A nanobody against NusB, swap by swap

The starting design was a 126-residue nanobody modelled against a mostly helical site on the transcription antitermination factor NusB from Myxococcia. Structures and outcomes alike were computed, with nothing measured in a lab.

Target sequence: MKKKRTAEERLRAAAIVKLKYELDTGRLDEAFRSIYQGVLADLGLKEPEVDRFISENRDALLKICRNDG

Starting nanobody, numbered sequentially: QVQLQESGGGLVQAGGSLRLSCAASGNTSNIFAMGWYRQAPGKERELVASITKDGNTNYADSVKGRFTISRDNAKNTVYLQMNSLKPEDTAVYYCAALSLGDSSGGGGGFYASYYWGQGTQVTVSS

A model of the two together, with the target as the first chain:
């Protein structure tokens, strides 16, 4: 039985997508932005919501991104 | 839990063409996007082309008009058609997949994962 994803789960996933890309490539280019806009739409999120979540949880999110490889 | 296998790399003269293939296997139902990155010696890895599950494509400016990404949904395979190749296209090309699915870790949360192939060498001689 699949459970519905919570807002926090969706925010964390989007944040991980953005932060891992930046860590791996050193930049957020136009090709990334196209993929990212699709991810946000799929998760039902707006970019300011995710950016706020990142700013409030940056150290924890970076630890997840670096430890998860 | 996604495995990616690249093929199609090799040596080609400038102006020539190559077609790269990347087959995805394993738990492929949550793949949101697939794409190609490349890394030349002494340079940072860069995104070359990507395609989403909805069919939207994107390209690096340096390859627009020369490279085409496509997908065979029946085979979970993406292709990169590389035309008008230049020596500066010389690099190891990596297939990558972005999965948006349920977490495999504790807690049962939603998770984003990147998967990478082992890479295939493309060498363009002048």
């Amino acid at each position: 039985m699949k459970k519905k994803r919570t807002a926090e789960e969706r925010l964390r996933a989007a944040a991980i997508v953005k932060l891992k890309y930046e860590l791996d490539t050193g930049r957020l280019d136009e090709a990334f932005r196209s993929i990212y806009q699709g991810v946000l739409a799929d998760l039902g999120l707006k970019e300011p919501e995710v950016d706020r979540f990142i700013s409030e949880n940056r150290d924890a999110l970076l630890k997840i991104c670096r430890n998860d490889g | 839990q996604v495995q990616l296998q690249e093929s199609g790399g090799g040596l080609v003269q400038a102006g020539g063409s190559l077609r790269l293939s990347c087959a995805a296997s394993g738990n492929t139902s949550n793949i949101f996007a697939m794409g190609w990155y490349r890394q030349a010696p002494g340079k940072e890895r860069e995104l070359v082309a990507s395609i989403t599950k909805d069919g939207n494509t994107n390209y690096a400016d340096s390859v627009k008009g020369r490279f085409t990404i496509s997908r065979d949904n029946a085979k979970n395979t993406v292709y990169l058609q590389m035309n008008s190749l230049k020596p500066e296209d010389t690099a190891v090309y990596y297939c990558a997949a972005l999965s948006l699915g349920d977490s495999s870790g504790g807690g049962g949360g939603f998770y984003a994962s990147y998967y990478w192939g082992q890479g295939t060498q493309v060498t363009v001689s002048s």

The binder's CDR3 loop rested L98, F110, A112 and Y114 along the target helix from E9 to K20. CDR1, CDR2 and CDR3's L100 met the target from A31 to D42, while framework residues Y37 and L47 touched target Y21, T25 and A31. Each variant was made from the working design, the best so far, and compared with it. Swaps always refer to binder residues.

S50→L + A112→V was predicted to bind far worse. S50 in CDR2 had rested against target I35, and A112 against A13 and I16. The variant had no reliable pose, so crowding by the larger side chains was only a possibility.

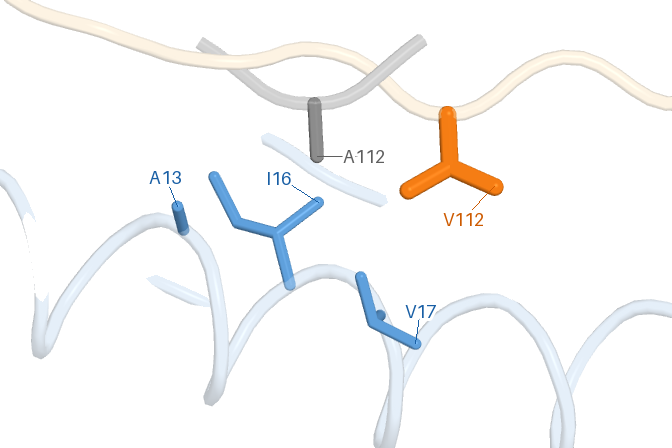
A112→V by target A13, I16 and V17, with the old side chain gray, the new one orange and target residues blue. Dashes in these pictures mark polar contacts in a single prediction; some don't hold up in repeat predictions, and the text doesn't count them.

In the S50→Y + G108→Y + A112→M variant, predicted recognition of the target was far poorer. The same small contact residues grew, as did G108 in CDR3, which had no lasting contact. No dependable pose emerged to show which mattered.

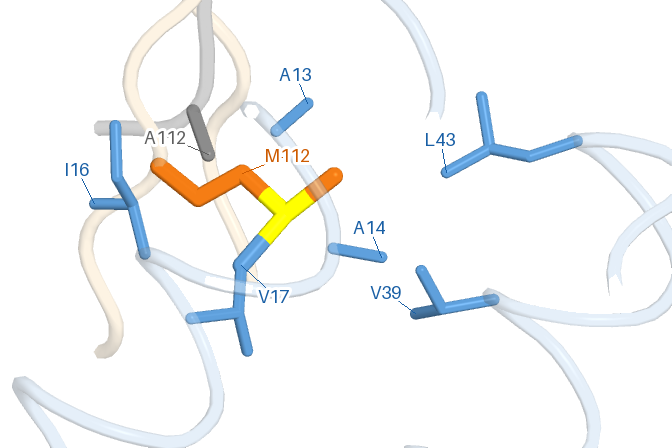
A112→M near target A13, I16 and V17.

The F32→Y + F110→V variant, modelled with the target, seemed a weaker binder. In CDR1, Y32 kept the packing on target G38, V39 and D42 and added backbone hydrogen bonds. But the shorter V110 kept only target R5 and A13, losing E9, R10 and L43. Binder K53's salt bridge to D42 and N58's hydrogen bond to S34 also vanished, and these losses probably outweighed the gain.

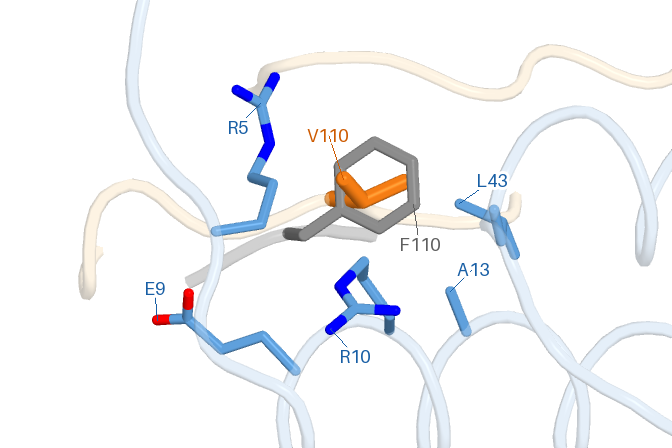
F110→V among target R5, E9, R10, A13 and L43.

As far as predicted binding went, N58→Y + G109→Y + F110→Y was detrimental. In CDR2, Y58 reached target E30 but gave up the hydrogen bond to S34. Y109 grazed R12 instead of E9, and Y110 left the phenylalanine's site to brush I64, suggesting a displaced CDR3.

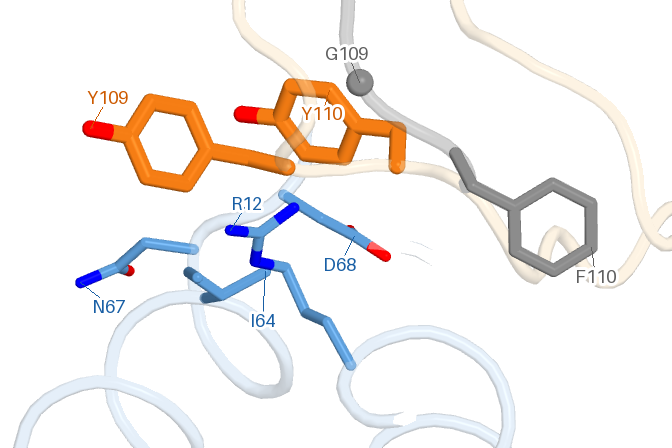
F110→Y + G109→Y near target R12, I64 and D68, with the old binder laid onto the new pose.

F32→S + M34→T, placed in the working design, shifted predicted binding unfavorably. Serine removed the ring covering target G38, V39 and D42, while CDR1's M34 had made no stable contact. Lost packing was a plausible cause, though the pose was too uncertain to tell.

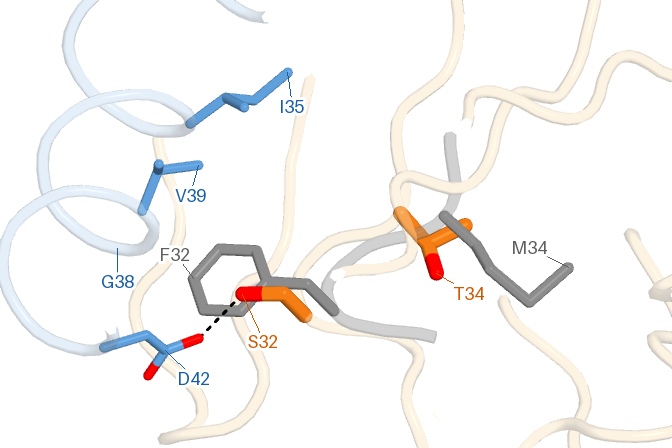
F32→S + M34→T near target I35, G38, V39 and D42.

K53→R + N58→H + Y114→F was computed to be about equivalent, and was not kept. In CDR2, R53 only skimmed target D42, and H58 held A31 but lost S34. F114 still packed on V17 and K20, without the hydroxyl to bond to V17's backbone. These losses did not explain the unchanged outcome.

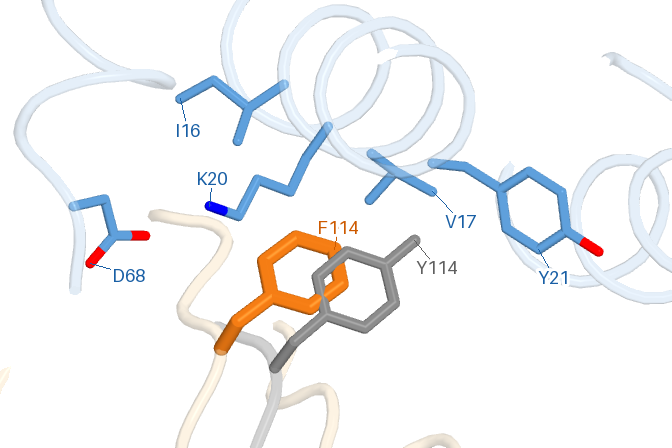
Y114→F beside target V17, K20 and Y21.

In the N58→D + S113→H variant, predicted recognition improved, and it became the working design. D58 kept the packing on target A31 and S34 and the hydrogen bond to S34, and added a bond to that residue's backbone. A carboxylate is a strong acceptor, which may suit this spot. In CDR3, H113 lightly met K20 and D68, where serine had no steady partner, and binder A33 gained packing on I35. Neither swap was tested alone.

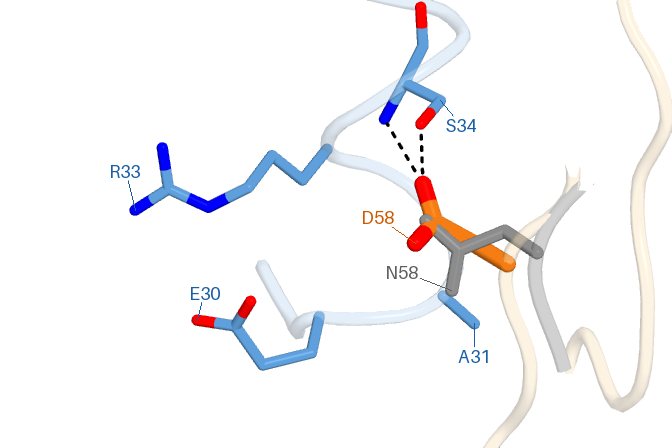
N58→D by target E30, A31, R33 and S34.

The T28→I + M34→T + Y111→F variant seemed a stronger binder in the model, and all three swaps were carried forward. The CDR1 positions had no steady target contact before or after. In CDR3, Y111 had packed on and hydrogen-bonded to target D68. F111 gave up the bond but added I16 and I64, greasy partners suited to a plain ring, while binder F110 lost R10. The new packing may have helped, though indirect CDR1 effects could not be excluded.

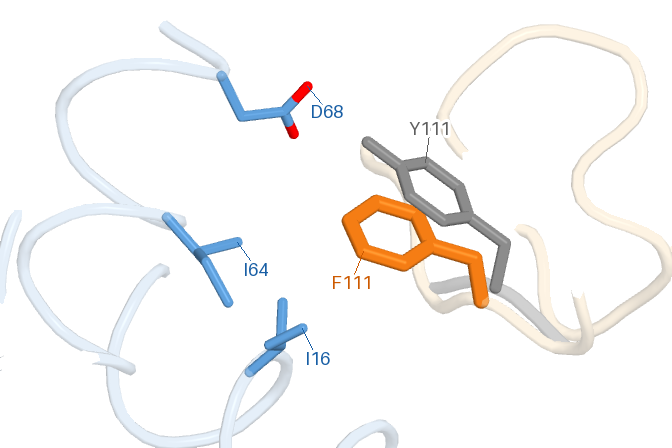
Y111→F with target I16, I64 and D68.

For predicted binding, K53→S + F110→Y + A112→G was highly detrimental. It removed the charge paired with target D42 and the methyl against A13 and I16, and put a hydroxyl on the ring beside L43. With no trustworthy pose, the cause stayed open.

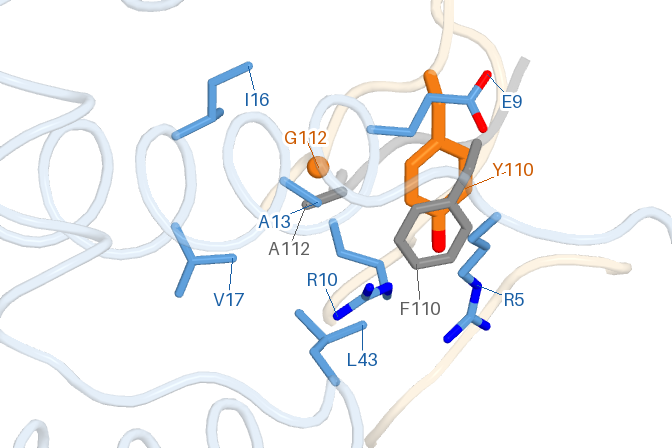
F110→Y + A112→G near target R5, A13, I16 and L43.

Placing D58→N + S104→G + F110→Y in the working design shifted predicted binding sharply downward. N58 still packed on target A31 and S34 but no longer hydrogen-bonded, and binder T52 lost S34. Y110 kept R5, A13 and L43 but lost E9, while position 104 in CDR3 stayed out of contact. The lost bonds fitted a preference for aspartate at 58, without isolating it.

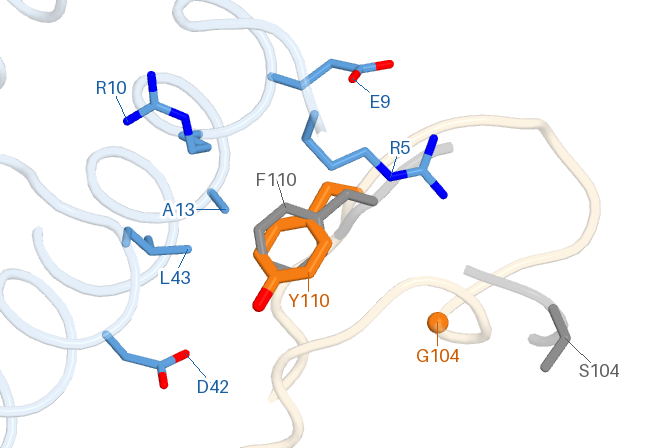
F110→Y + S104→G near target R5, E9, A13 and L43.

S50→V + N56→Q was predicted to be much worse. In the working design, S50 packed on target I35 and hydrogen-bonded to A31's backbone. Valine, lacking a hydroxyl, only grazed both. Q56 lost a faint touch on S34, and binder L47, T52 and D58 shed contacts too, suggesting that the whole CDR2 patch had loosened.

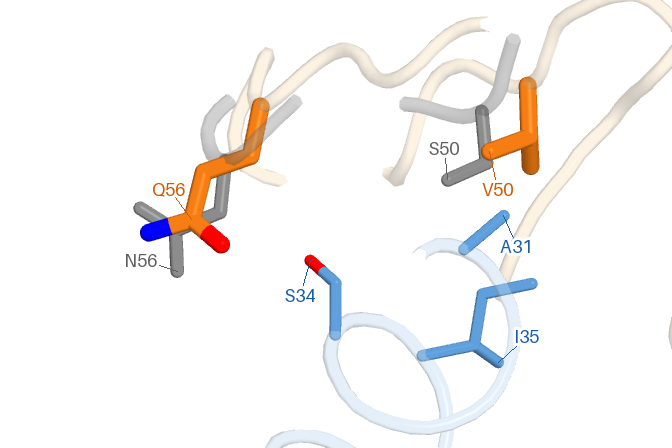
S50→V + N56→Q by target A31, S34 and I35.

With S50→R + Y59→W + Y114→S, predicted recognition was far poorer. A long, charged side chain replaced the serine by target A31 and I35, the CDR2 ring brushing A31 grew, and the ring on V17 and K20 was removed. No credible pose was available to separate these effects.

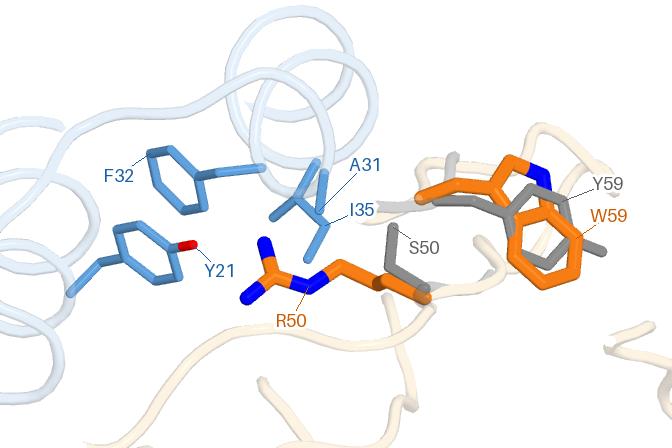
S50→R + Y59→W near target Y21, A31, F32 and I35, with the variant laid onto the earlier design's pose.

Modelled in complex, the S50→T + F110→L + A112→V variant seemed a much weaker binder. T50 kept target I35 but lost the bond to A31 despite its hydroxyl, so the position may demand small size as well. L110 lost E9, and V112 added V17 to A13 and I16. Even conservative swaps could evidently be costly together.

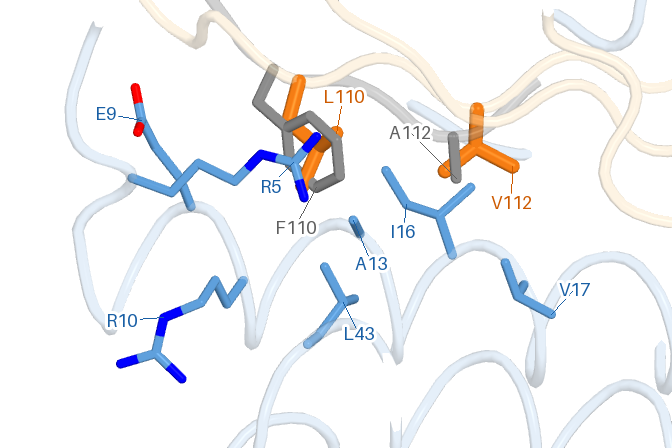
F110→L + A112→V along target E9, A13, I16, V17 and L43.

In terms of predicted binding, F32→L + A33→P + S50→D was very harmful, and left no reliable pose. The ring on target G38, V39 and D42 was gone, and both residues touching I35 changed. Proline may have strained CDR1, and a charge could be costly beside isoleucine.

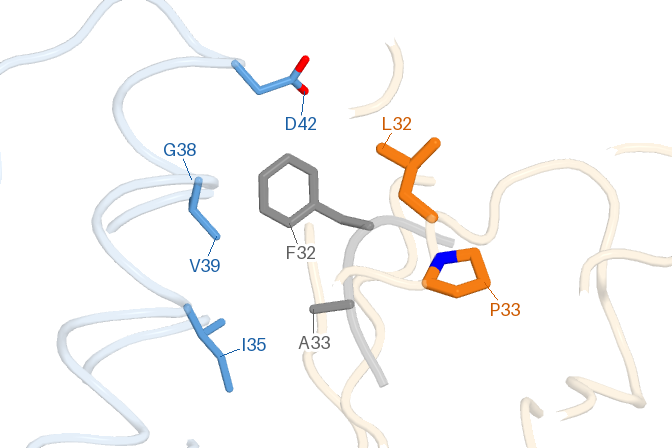
F32→L + A33→P beside target I35, G38, V39 and D42.

D58→N + L100→K + F110→Y moved predicted binding far in the unfavorable direction. Two of these swaps had appeared together before, and the third put a charge where leucine had packed on the hydrophobic target V39. The uncertain pose left lysine's share unknown.

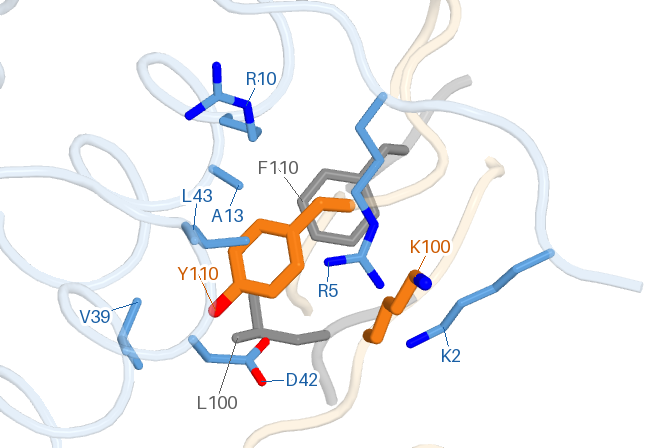
F110→Y + L100→K near target R5, A13, V39 and L43, with the variant laid onto the earlier design's pose.

K53→S + D58→Y + H113→A was computed to bind far worse. S53 lost the salt bridge to target D42, Y58 reached E30 but lost its hydrogen bonds to S34, and A113 could not make the bond that H113 now formed with D68. Binder D102 gained target K3, but framework packing thinned. Losing polar anchors across the site was a likely explanation.

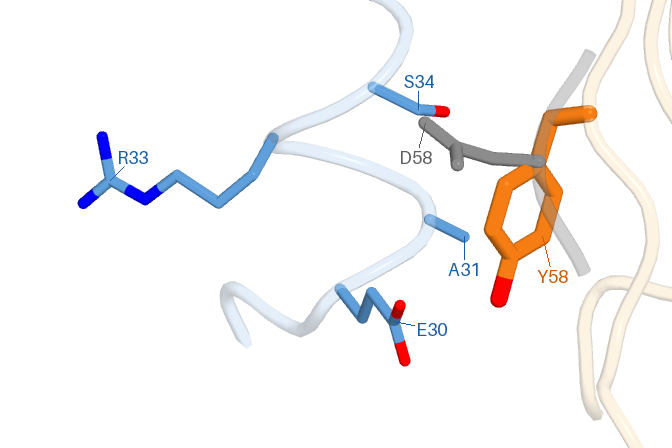
D58→Y beside target E30, A31, R33 and S34.

In the F32→Y + L100→S + F111→Y variant, predicted recognition was much poorer. Hydroxyls were added to the rings on target G38 and V39 and on I16 and I64, and the leucine against V39 became small and polar. These greasy surfaces may disfavor such changes, but no firm pose showed it.

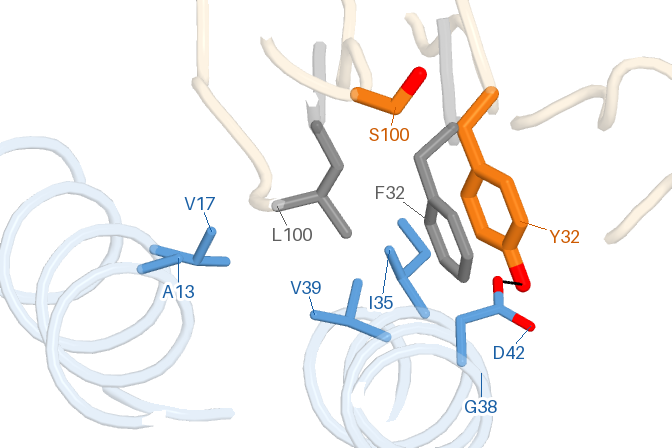
F32→Y + L100→S near target I35, G38, V39 and D42.

The F32→L + S50→M + F110→S variant seemed a far weaker binder when modelled, with no settled pose. It removed the rings on target V39 and L43 and enlarged the serine by A31, any of which might have upset the fit.

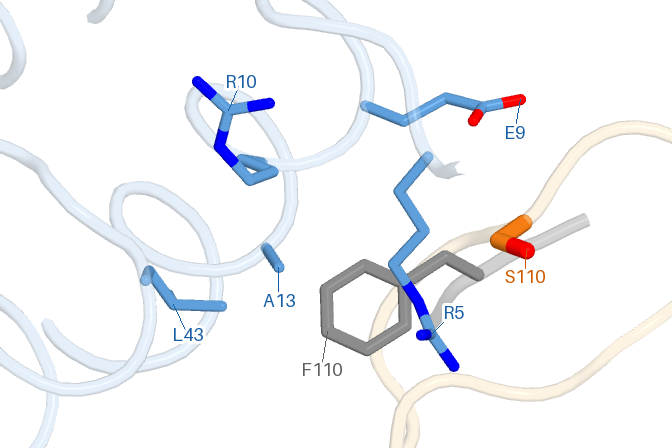
F110→S among target R5, E9, R10, A13 and L43.

The best design overall carried T28→I + M34→T + N58→D + Y111→F + S113→H. It was predicted to bind far better than the start, with a moderately confident interface.

Final nanobody: QVQLQESGGGLVQAGGSLRLSCAASGNISNIFATGWYRQAPGKERELVASITKDGNTDYADSVKGRFTISRDNAKNTVYLQMNSLKPEDTAVYYCAALSLGDSSGGGGGFFAHYYWGQGTQVTVSS

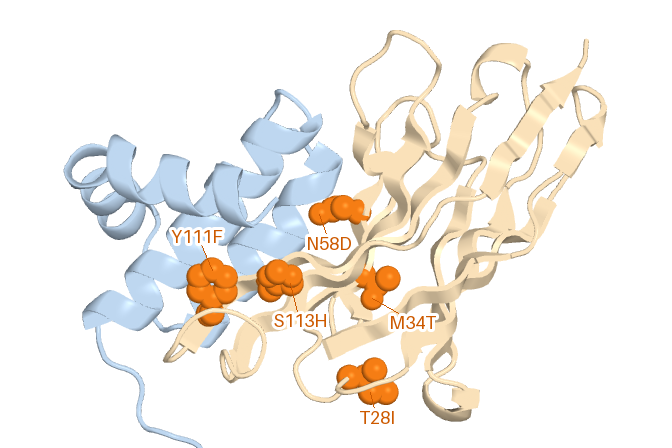
The whole final complex, with the target pale blue, the binder pale orange and side chains that differ from the start as orange spheres.

Because swaps always came in groups, the preferences at single positions were inferences. For packing, the predictions favored phenylalanine at binder 32 over target G38, V39 and D42, at 110 against R5, E9, A13 and L43, and at 111 against I16, I64 and D68. They kept leucines at 98 and 100 on V17 and V39, and a ring at 114 on V17 and K20. They also favored small residues, with serine at 50 by A31 and I35, and alanine at 112 on A13 and I16.

For polar contacts, the predictions favored aspartate at binder 58 bonding to target S34, histidine at 113 bonding to D68, and a positive residue at 53 facing D42. They argued against enlarging binder 50 or 112, replacing F32 or F110 even with tyrosine, putting polar side chains at 100, and stripping several polar anchors at once.